Mutating a minibinder against a KaiC-like protein

The target is a KaiC-like domain-containing protein from a Euryarchaeota archaeon.

Target sequence: MDIDPRIGDVLKSLSINSSVQVRHGANNAFDIIGSVVRPLLLEFGLPGIYISASRAAIEVIDALMEEGIDPSPMHFIDLVSTSTIGGTDVSHTNISFIDSPVMLEAIMLRTMYFQRARPNEQMFVILDSVHALSIYNEPRLLAEYIHTFVNTFRRRNTLSILFTIPDQVAPEVLANMDLYCTELIDRGDLIIG

Starting binder: SYHRLSPAEERRRAASLRLIEKLLREVEEAYEAGEISEEEAYRRKVAFMRLYIRGVPLDVYGN

Folding the sequences together gives this model.
């Protein structure tokens, strides 16, 4: 991972219930993951939920561990595997697996369930990624979901971070991300929006 | 293209989300009280969450 400290500086400037669109390229996803997660865990000390739709949760956990970032304050929701028997020290008790035709509903129910254990506590939610969800969901539904997602976590004292590759989502979806997210970080230019 | 909701529309949407959150809690309470099975509780929660994720009724924009 090439950690970009400017991303942490942007995150420090945000309100506790901001929603951040993070745009990245096809080849720098793990650099972005590390650059976002490291300051949230180590500088802000926040617990969080990682919604892993672009890759298996164990891949994210392993990459963070290799970088010396302890992911234990995070809960992972895995949308791409059924179960993984791995050799990592981070147990599968931190991973919830969703193998369900009602994917968007299950994500919301699981995140709300996890948050009940920590009412009124600040946390983060990372959606990795909007373009991965677009494979399985009609653009109009995903656009509506993004609006609901942002509104829900704003009301729950939650910093929301949504990853996307802009060229891999329908224009309606990208327009809703631009409209409802409070901030933009772009992989080509670091923009505070 | 999609357009921004008016302040009145946003308030109605927020009220709908809060109502559905209340209904989700009531389903969980009924399950914990033994009034419904785990399977029935999940079925109801999914049905309510389907309304929740849409947020704004589709007919508001002629859909």
């Amino acid at each position: 991972m090439d950690i970009d400290p400017r991303i942490g500086d942007v995150l420090k400037s945000l309100s506790i219930n901001s929603s951040v669109q993070v745009r990245h390229g096809a080849n720098n996803a793990f650099d972005i993951i590390g650059s976002v997660v490291r300051p949230l865990l180590l500088e802000f000390g926040l617990p969080g939920i990682y919604i892993s739709a672009s890759r298996a949760a164990i891949e994210v956990i392993d990459a963070l561990m290799e970088e010396g970032i302890d992911p234990s304050p995070m809960h992972f929701i895995d949308l791409v595997s059924t179960s993984t028997i791995g050799g990592t020290d981070v147990s599968h008790t931190n991973i919830s697996f969703i193998d369900s035709p009602v994917m968007l509903e299950a994500i919301m129910l699981r995140t709300m369930y996890f948050q009940r254990a920590r009412p009124n506590e600040q946390m983060f939610v990372i959606l990795d990624s909007v373009h991965a969800l677009s494979i399985y969901n009609e653009p109009r539904l995903l656009a509506e979901y993004i609006h609901t997602f942002v509104n829900t976590f704003r009301r729950r004292n939650t910093l929301s971070i949504l990853f996307t590759i802009p060229d891999q989502v329908a224009p309606e979806v990208l327009a809703n991300m631009d409209l409802y997210c409070t901030e933009l970080i772009d992989r080509g230019d670091l923009i505070i929006g | 293209s999609y357009h921004r909701l008016s302040p009145a529309e946003e308030r109605r949407r927020a009220a709908s989300l809060r109502l559905i959150e209340k209904l989700l809690r009531e389903v969980e309470e009924a399950y914990e009280a033994g009034e419904i099975s785990e399977e029935e509780a999940y079925r109801r929660k999914v049905a309510f969450m389907r309304l929740y994720i849409r947020g704004v009724p589709l007919d508001v924009y002629g859909n």

Every structure and effect on binding described here is computed, not measured in a laboratory.

1. What happens with R to K at position 13, Y to A at 42 and R to K at 50? The mutant is far inferior by the score, with no reliable pose. In the starting binder, R13 meets target H147 and T148, Y42 grazes the patch around target V102, and R50 forms a salt bridge with target E105. Lysine keeps the charge but changes the hydrogen-bond geometry, though no single mutation can be blamed.

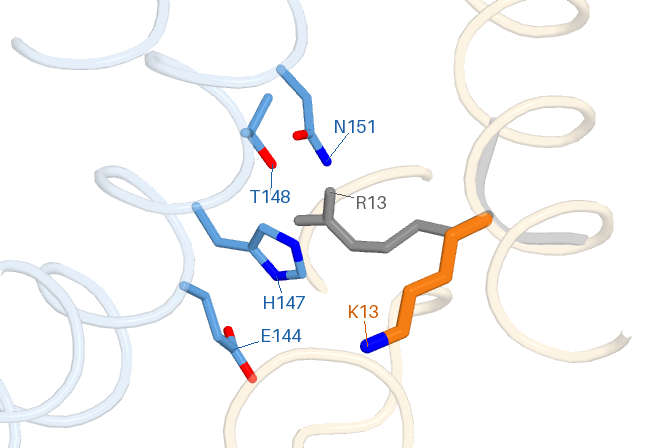
R to K at position 13, overlaid on the earlier pose near target H147 and T148, with the old side chain gray, the new orange and target residues blue. The close-ups each come from a single predicted structure, whose polar contacts are dashed; some don't hold up in repeat predictions, and the text doesn't count them.

2. How about E to M at position 21, R to K at 54 and L to A at 58? By the score this is far inferior, and its placement is uncertain. Methionine cannot keep binder E21's salt bridge with target R155. Binder R54 rests on target L141 and L58 has no stable contact, but either mutation could contribute.

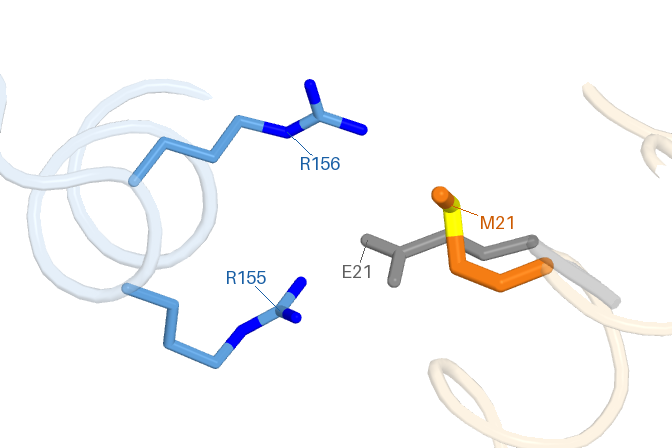
E to M at position 21, overlaid near target R155 and R156.

3. What does L to R at position 58 do alone? It is far inferior by the score, leaving no trustworthy complex. Binder L58, in the third helix, makes no lasting contact with the target, so the contacts do not explain this.

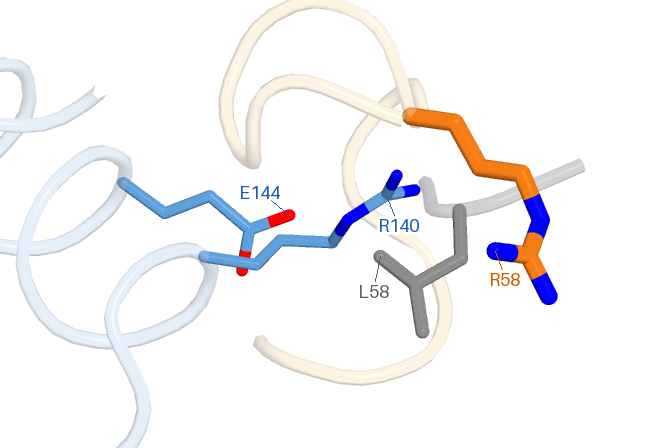
L to R at position 58, overlaid near target R140 and E144.

4. And Y to F at position 52? The score rates it far inferior, with the docking unresolved. Binder Y52, in the second helix, lies against target M112, T148 and T152 and hydrogen-bonds to T152 and R155. Phenylalanine lacks only the hydroxyl, which suggests that this partly polar site needs that group.

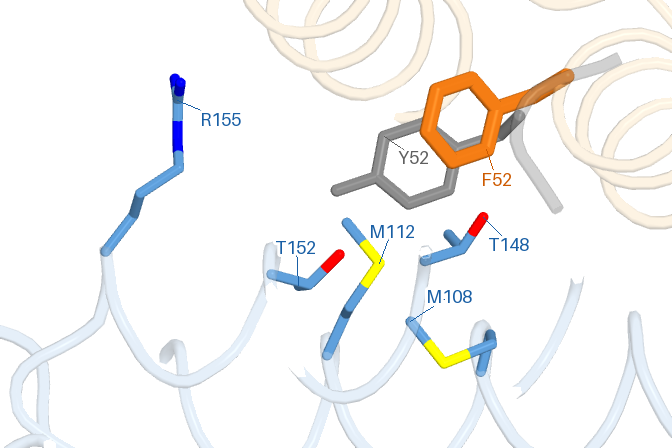
Y to F at position 52, with target M112, T148, T152 and R155.

5. What of Y to H at position 52, I to V at 53 and L to Y at 58? This mutant is far inferior by the score and finds no convincing pose. Histidine may fall short of tyrosine's partners, while valine offers less bulk where binder I53 nestles against target L104, E105 and Y145. Their effects cannot be separated from the mutation at 58.

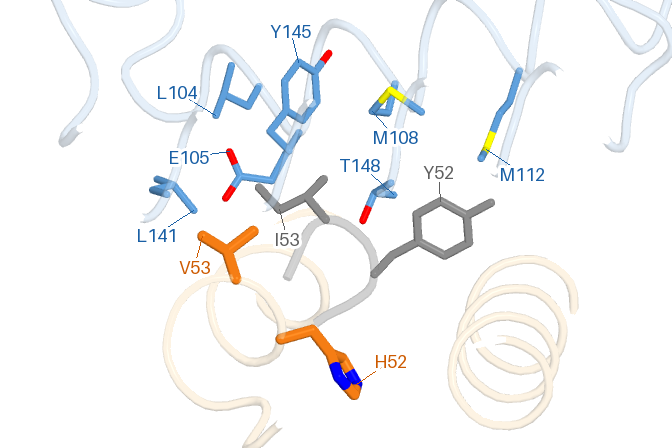
The mutations to H52 and V53, overlaid near target L104, Y145 and T148.

6. Where do R to F at position 13, M to H at 49 and R to S at 50 take us? To a far inferior score and no dependable placement. Binder M49 spreads over target E105, M108, L109 and M112, a largely greasy surface that may suit histidine poorly. The mutations also remove both arginines' polar contacts.

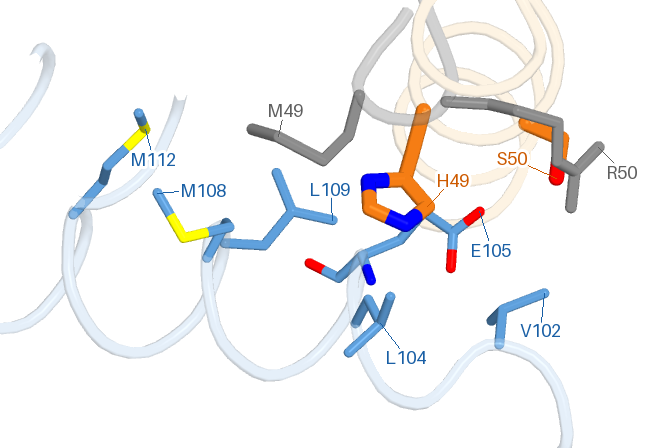
The mutations to H49 and S50, overlaid near target E105, M108 and L109.

7. Suppose we make L to D at position 24, K to E at 45 and I to V at 53? The result is far inferior by the score, without a settled pose. Binder L24 brushes target L109 and K45 leans on it. Two carboxylates beside that leucine are plausibly costly, although the smaller residue at 53 may share responsibility.

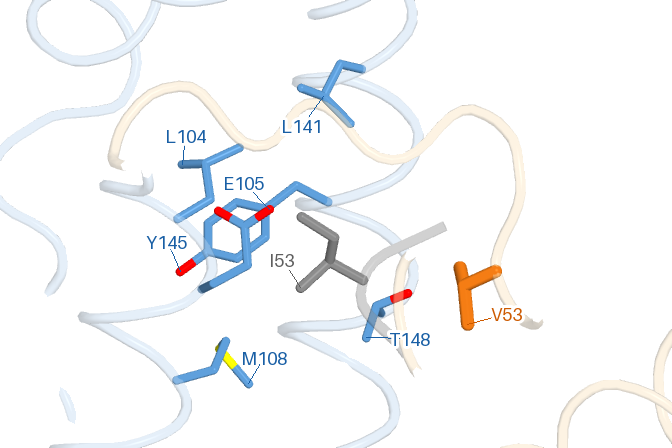
I to V at position 53, overlaid near target L104, E105 and Y145.

8. What comes of L to E at position 17? It is superior by the score and becomes the current lead. Leucine, in the binder's first helix, only skims target T148 and R155, whereas glutamate forms salt bridges with R155 and R156. Matching their charge probably explains the gain. Binder Y2 also engages target D178, C181 and T182, while binder E10, E21 and Y52 lose contacts with target H147, R155 and M112, respectively.

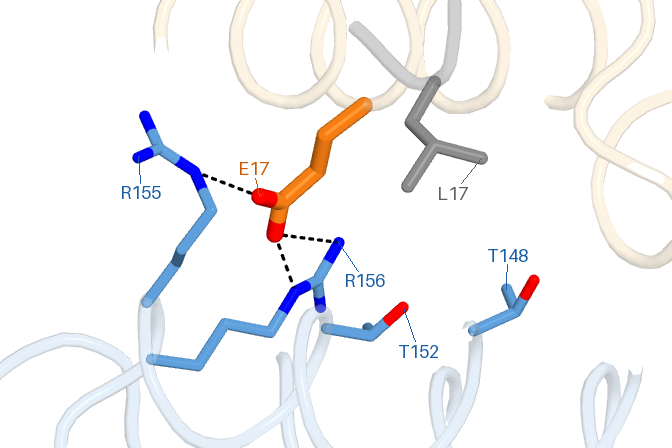
L to E at position 17, with target R155 and R156.

9. How do E to G at position 17, Y to I at 42 and V to L at 46 fare? Far inferior to the current lead by the score, they yield no reliable complex. Glycine gives up both salt bridges and may loosen the helix. The other two mutations reshape the binder beside target V102, so the cause stays open.

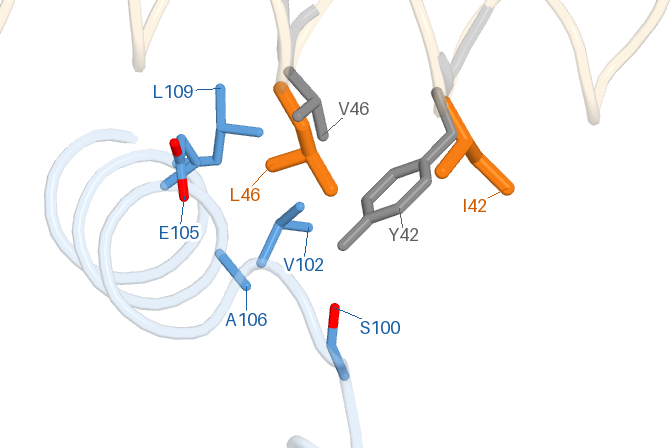
The mutations to I42 and L46, overlaid near target V102, E105 and L109.

10. What about R to E at position 13? The score is about level, and the current lead stays. Binder R13 hydrogen-bonds to target H147 and touches N151, while glutamate merely grazes these and R155. The arginine's contacts appear dispensable here.

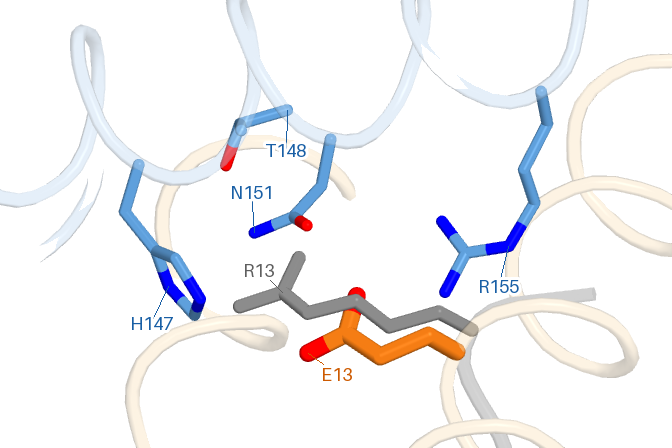
R to E at position 13, with target H147, N151 and R155.

11. What follows from Y to L at position 2, E to H at 21 and V to A at 46? A mutant far inferior by the score, its pose in doubt. Binder Y2 lies along target Y180, C181 and T182, E21 now pairs with target R116 and R156, and V46 meets target V102 and E105. Reduced packing, lost charge or both could be responsible.

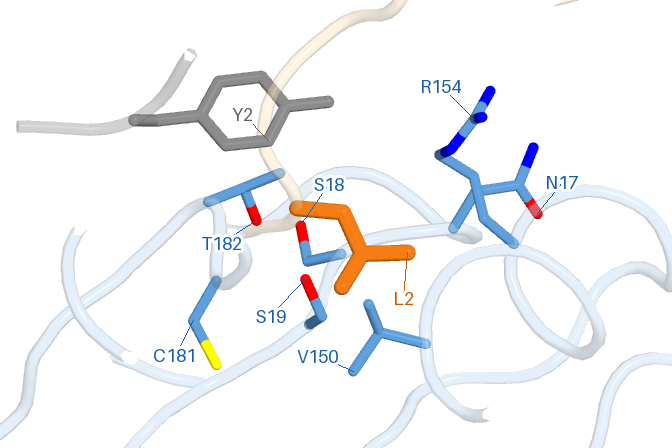
Y to L at position 2, overlaid near target C181 and T182.

12. How does S to M at position 1 compare? It is essentially tied by the score and is not kept. Either residue at the binder's tip makes only glancing contact with target D178 and L179. Binder E10 loses its salt bridge with target R155 at no evident cost.

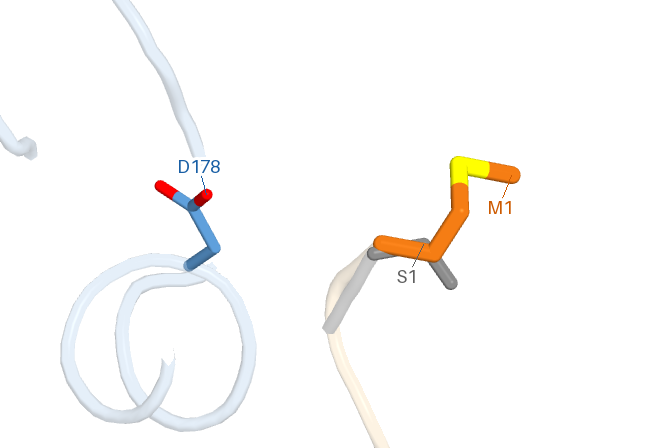
S to M at position 1, with target D178.

13. And E to K at position 10? This is inferior by the score. In the current lead, binder E10 pairs with target R154 and R155; lysine holds no stable contact, probably because like charges repel. Binder Y2 also loses target D178, C181 and T182, and a new salt bridge from binder R54 to target E105 does not compensate.

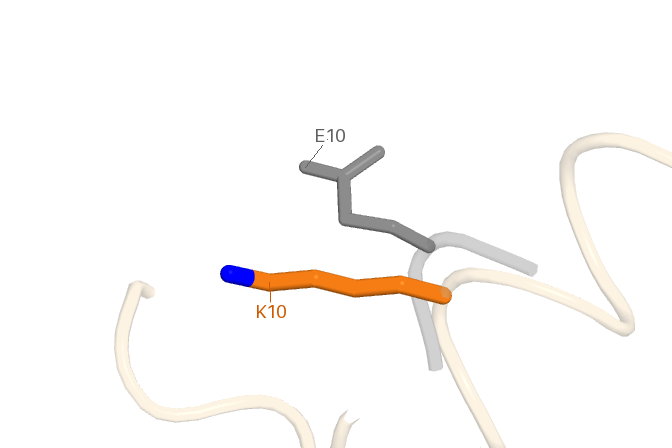
E to K at position 10, with the old binder overlaid on the new pose and no target residue close enough to draw.

14. What do S to M at position 1, H to R at 3 and R to A at 50 bring? Superior by the score, this mutant becomes the current lead. Binder M1 reaches target G193, and R3 retains the backbone hydrogen bond to target L179. Binder A50 still touches target E105, whose salt bridge passes to binder R54, while binder E21 loses target R116. The mutation at 1 was neutral alone, but the credit cannot be apportioned.

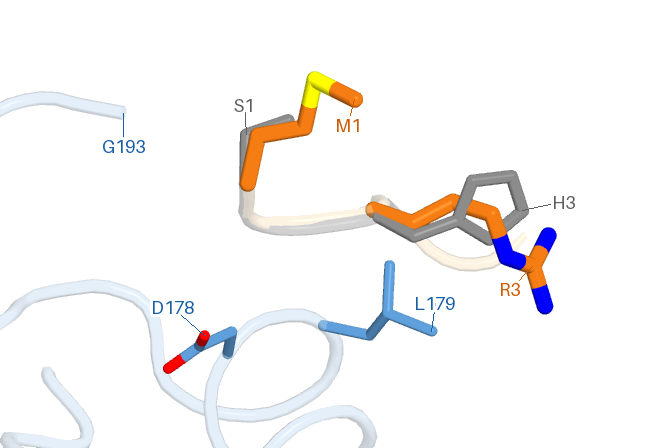
The mutations to M1 and R3, with target D178, L179 and G193.

15. What if we combine R to E at position 13, I to L at 20 and P to L at 57? The mutant is superior by the score, and all three carry forward. Binder E13 trades target H147 and N151 for a salt bridge with R155, which binder E10 releases and Y52 again hydrogen-bonds. Binder L20 settles against target M112, which isoleucine only brushed, and position 57 stays without steady contact. Since the mutation at 13 was neutral alone earlier, its surroundings may matter.

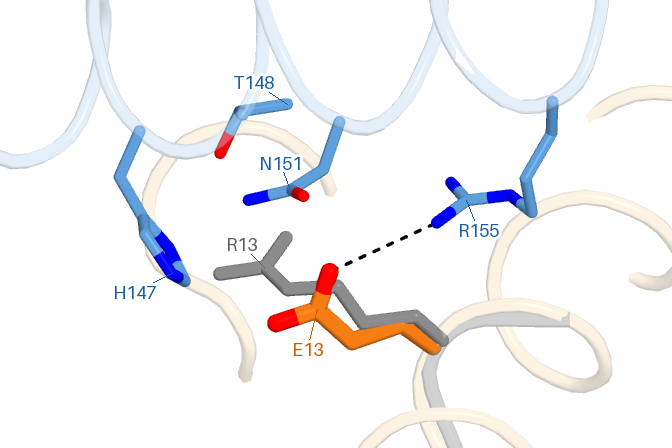
R to E at position 13, with target H147, N151 and R155.

16. How do E to N at position 10, Y to F at 42 and M to F at 49 compare? They are far inferior by the score, with no credible pose. Asparagine cannot keep binder E10's salt bridge with target R154, and a rigid ring may fit target M108 and L109 less well than flexible M49. Binder position 42 also loses its hydroxyl, so the cause is unresolved.

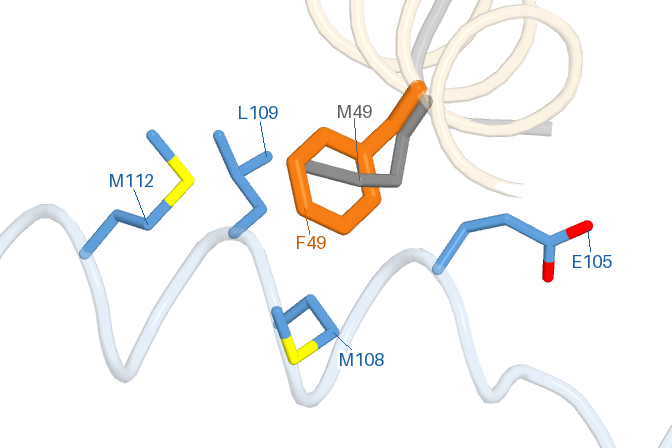
M to F at position 49, with target E105, M108 and L109.

The best design overall is mutant 15, which inherits the mutations of mutants 8 and 14 and is far superior to the start by the score, with a confidently predicted interface.

Final binder: MYRRLSPAEERREAASERLLEKLLREVEEAYEAGEISEEEAYRRKVAFMALYIRGVLLDVYGN

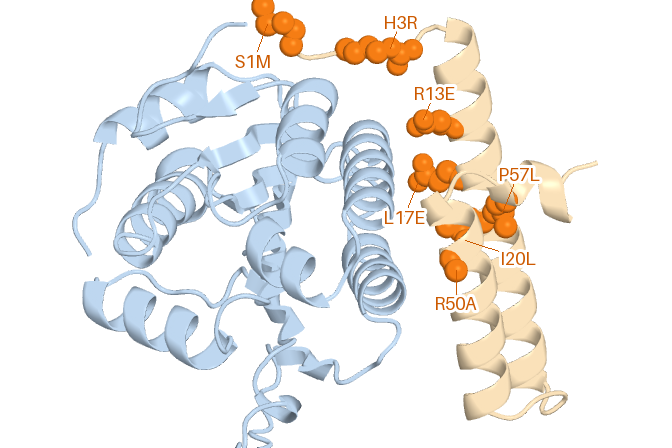
The final complex, with the target pale blue, the binder pale orange and side chains that differ from the start as orange spheres.

What does this target want? The predictions favor glutamates at binder positions 10, 13, 17 and 21, facing target R154, R155 and R156, with the clearest evidence at 17 and 10. They favor tyrosine at 52, hydroxyl included, for target T152 and R155. Binder L20, L24, V46, M49 and I53 supply nonpolar packing across the target surface from V102 to M112, while Y2 and R3 make backbone hydrogen bonds with target D178 and L179. Position 50 can do without its charge.

The predictions disfavor lysine at binder position 10, phenylalanine at 52 and, for reasons unclear, arginine at 58. Acids beside target L109 and replacements at binder 42, 46, 49 or 53 also look risky, though these appear only in combinations.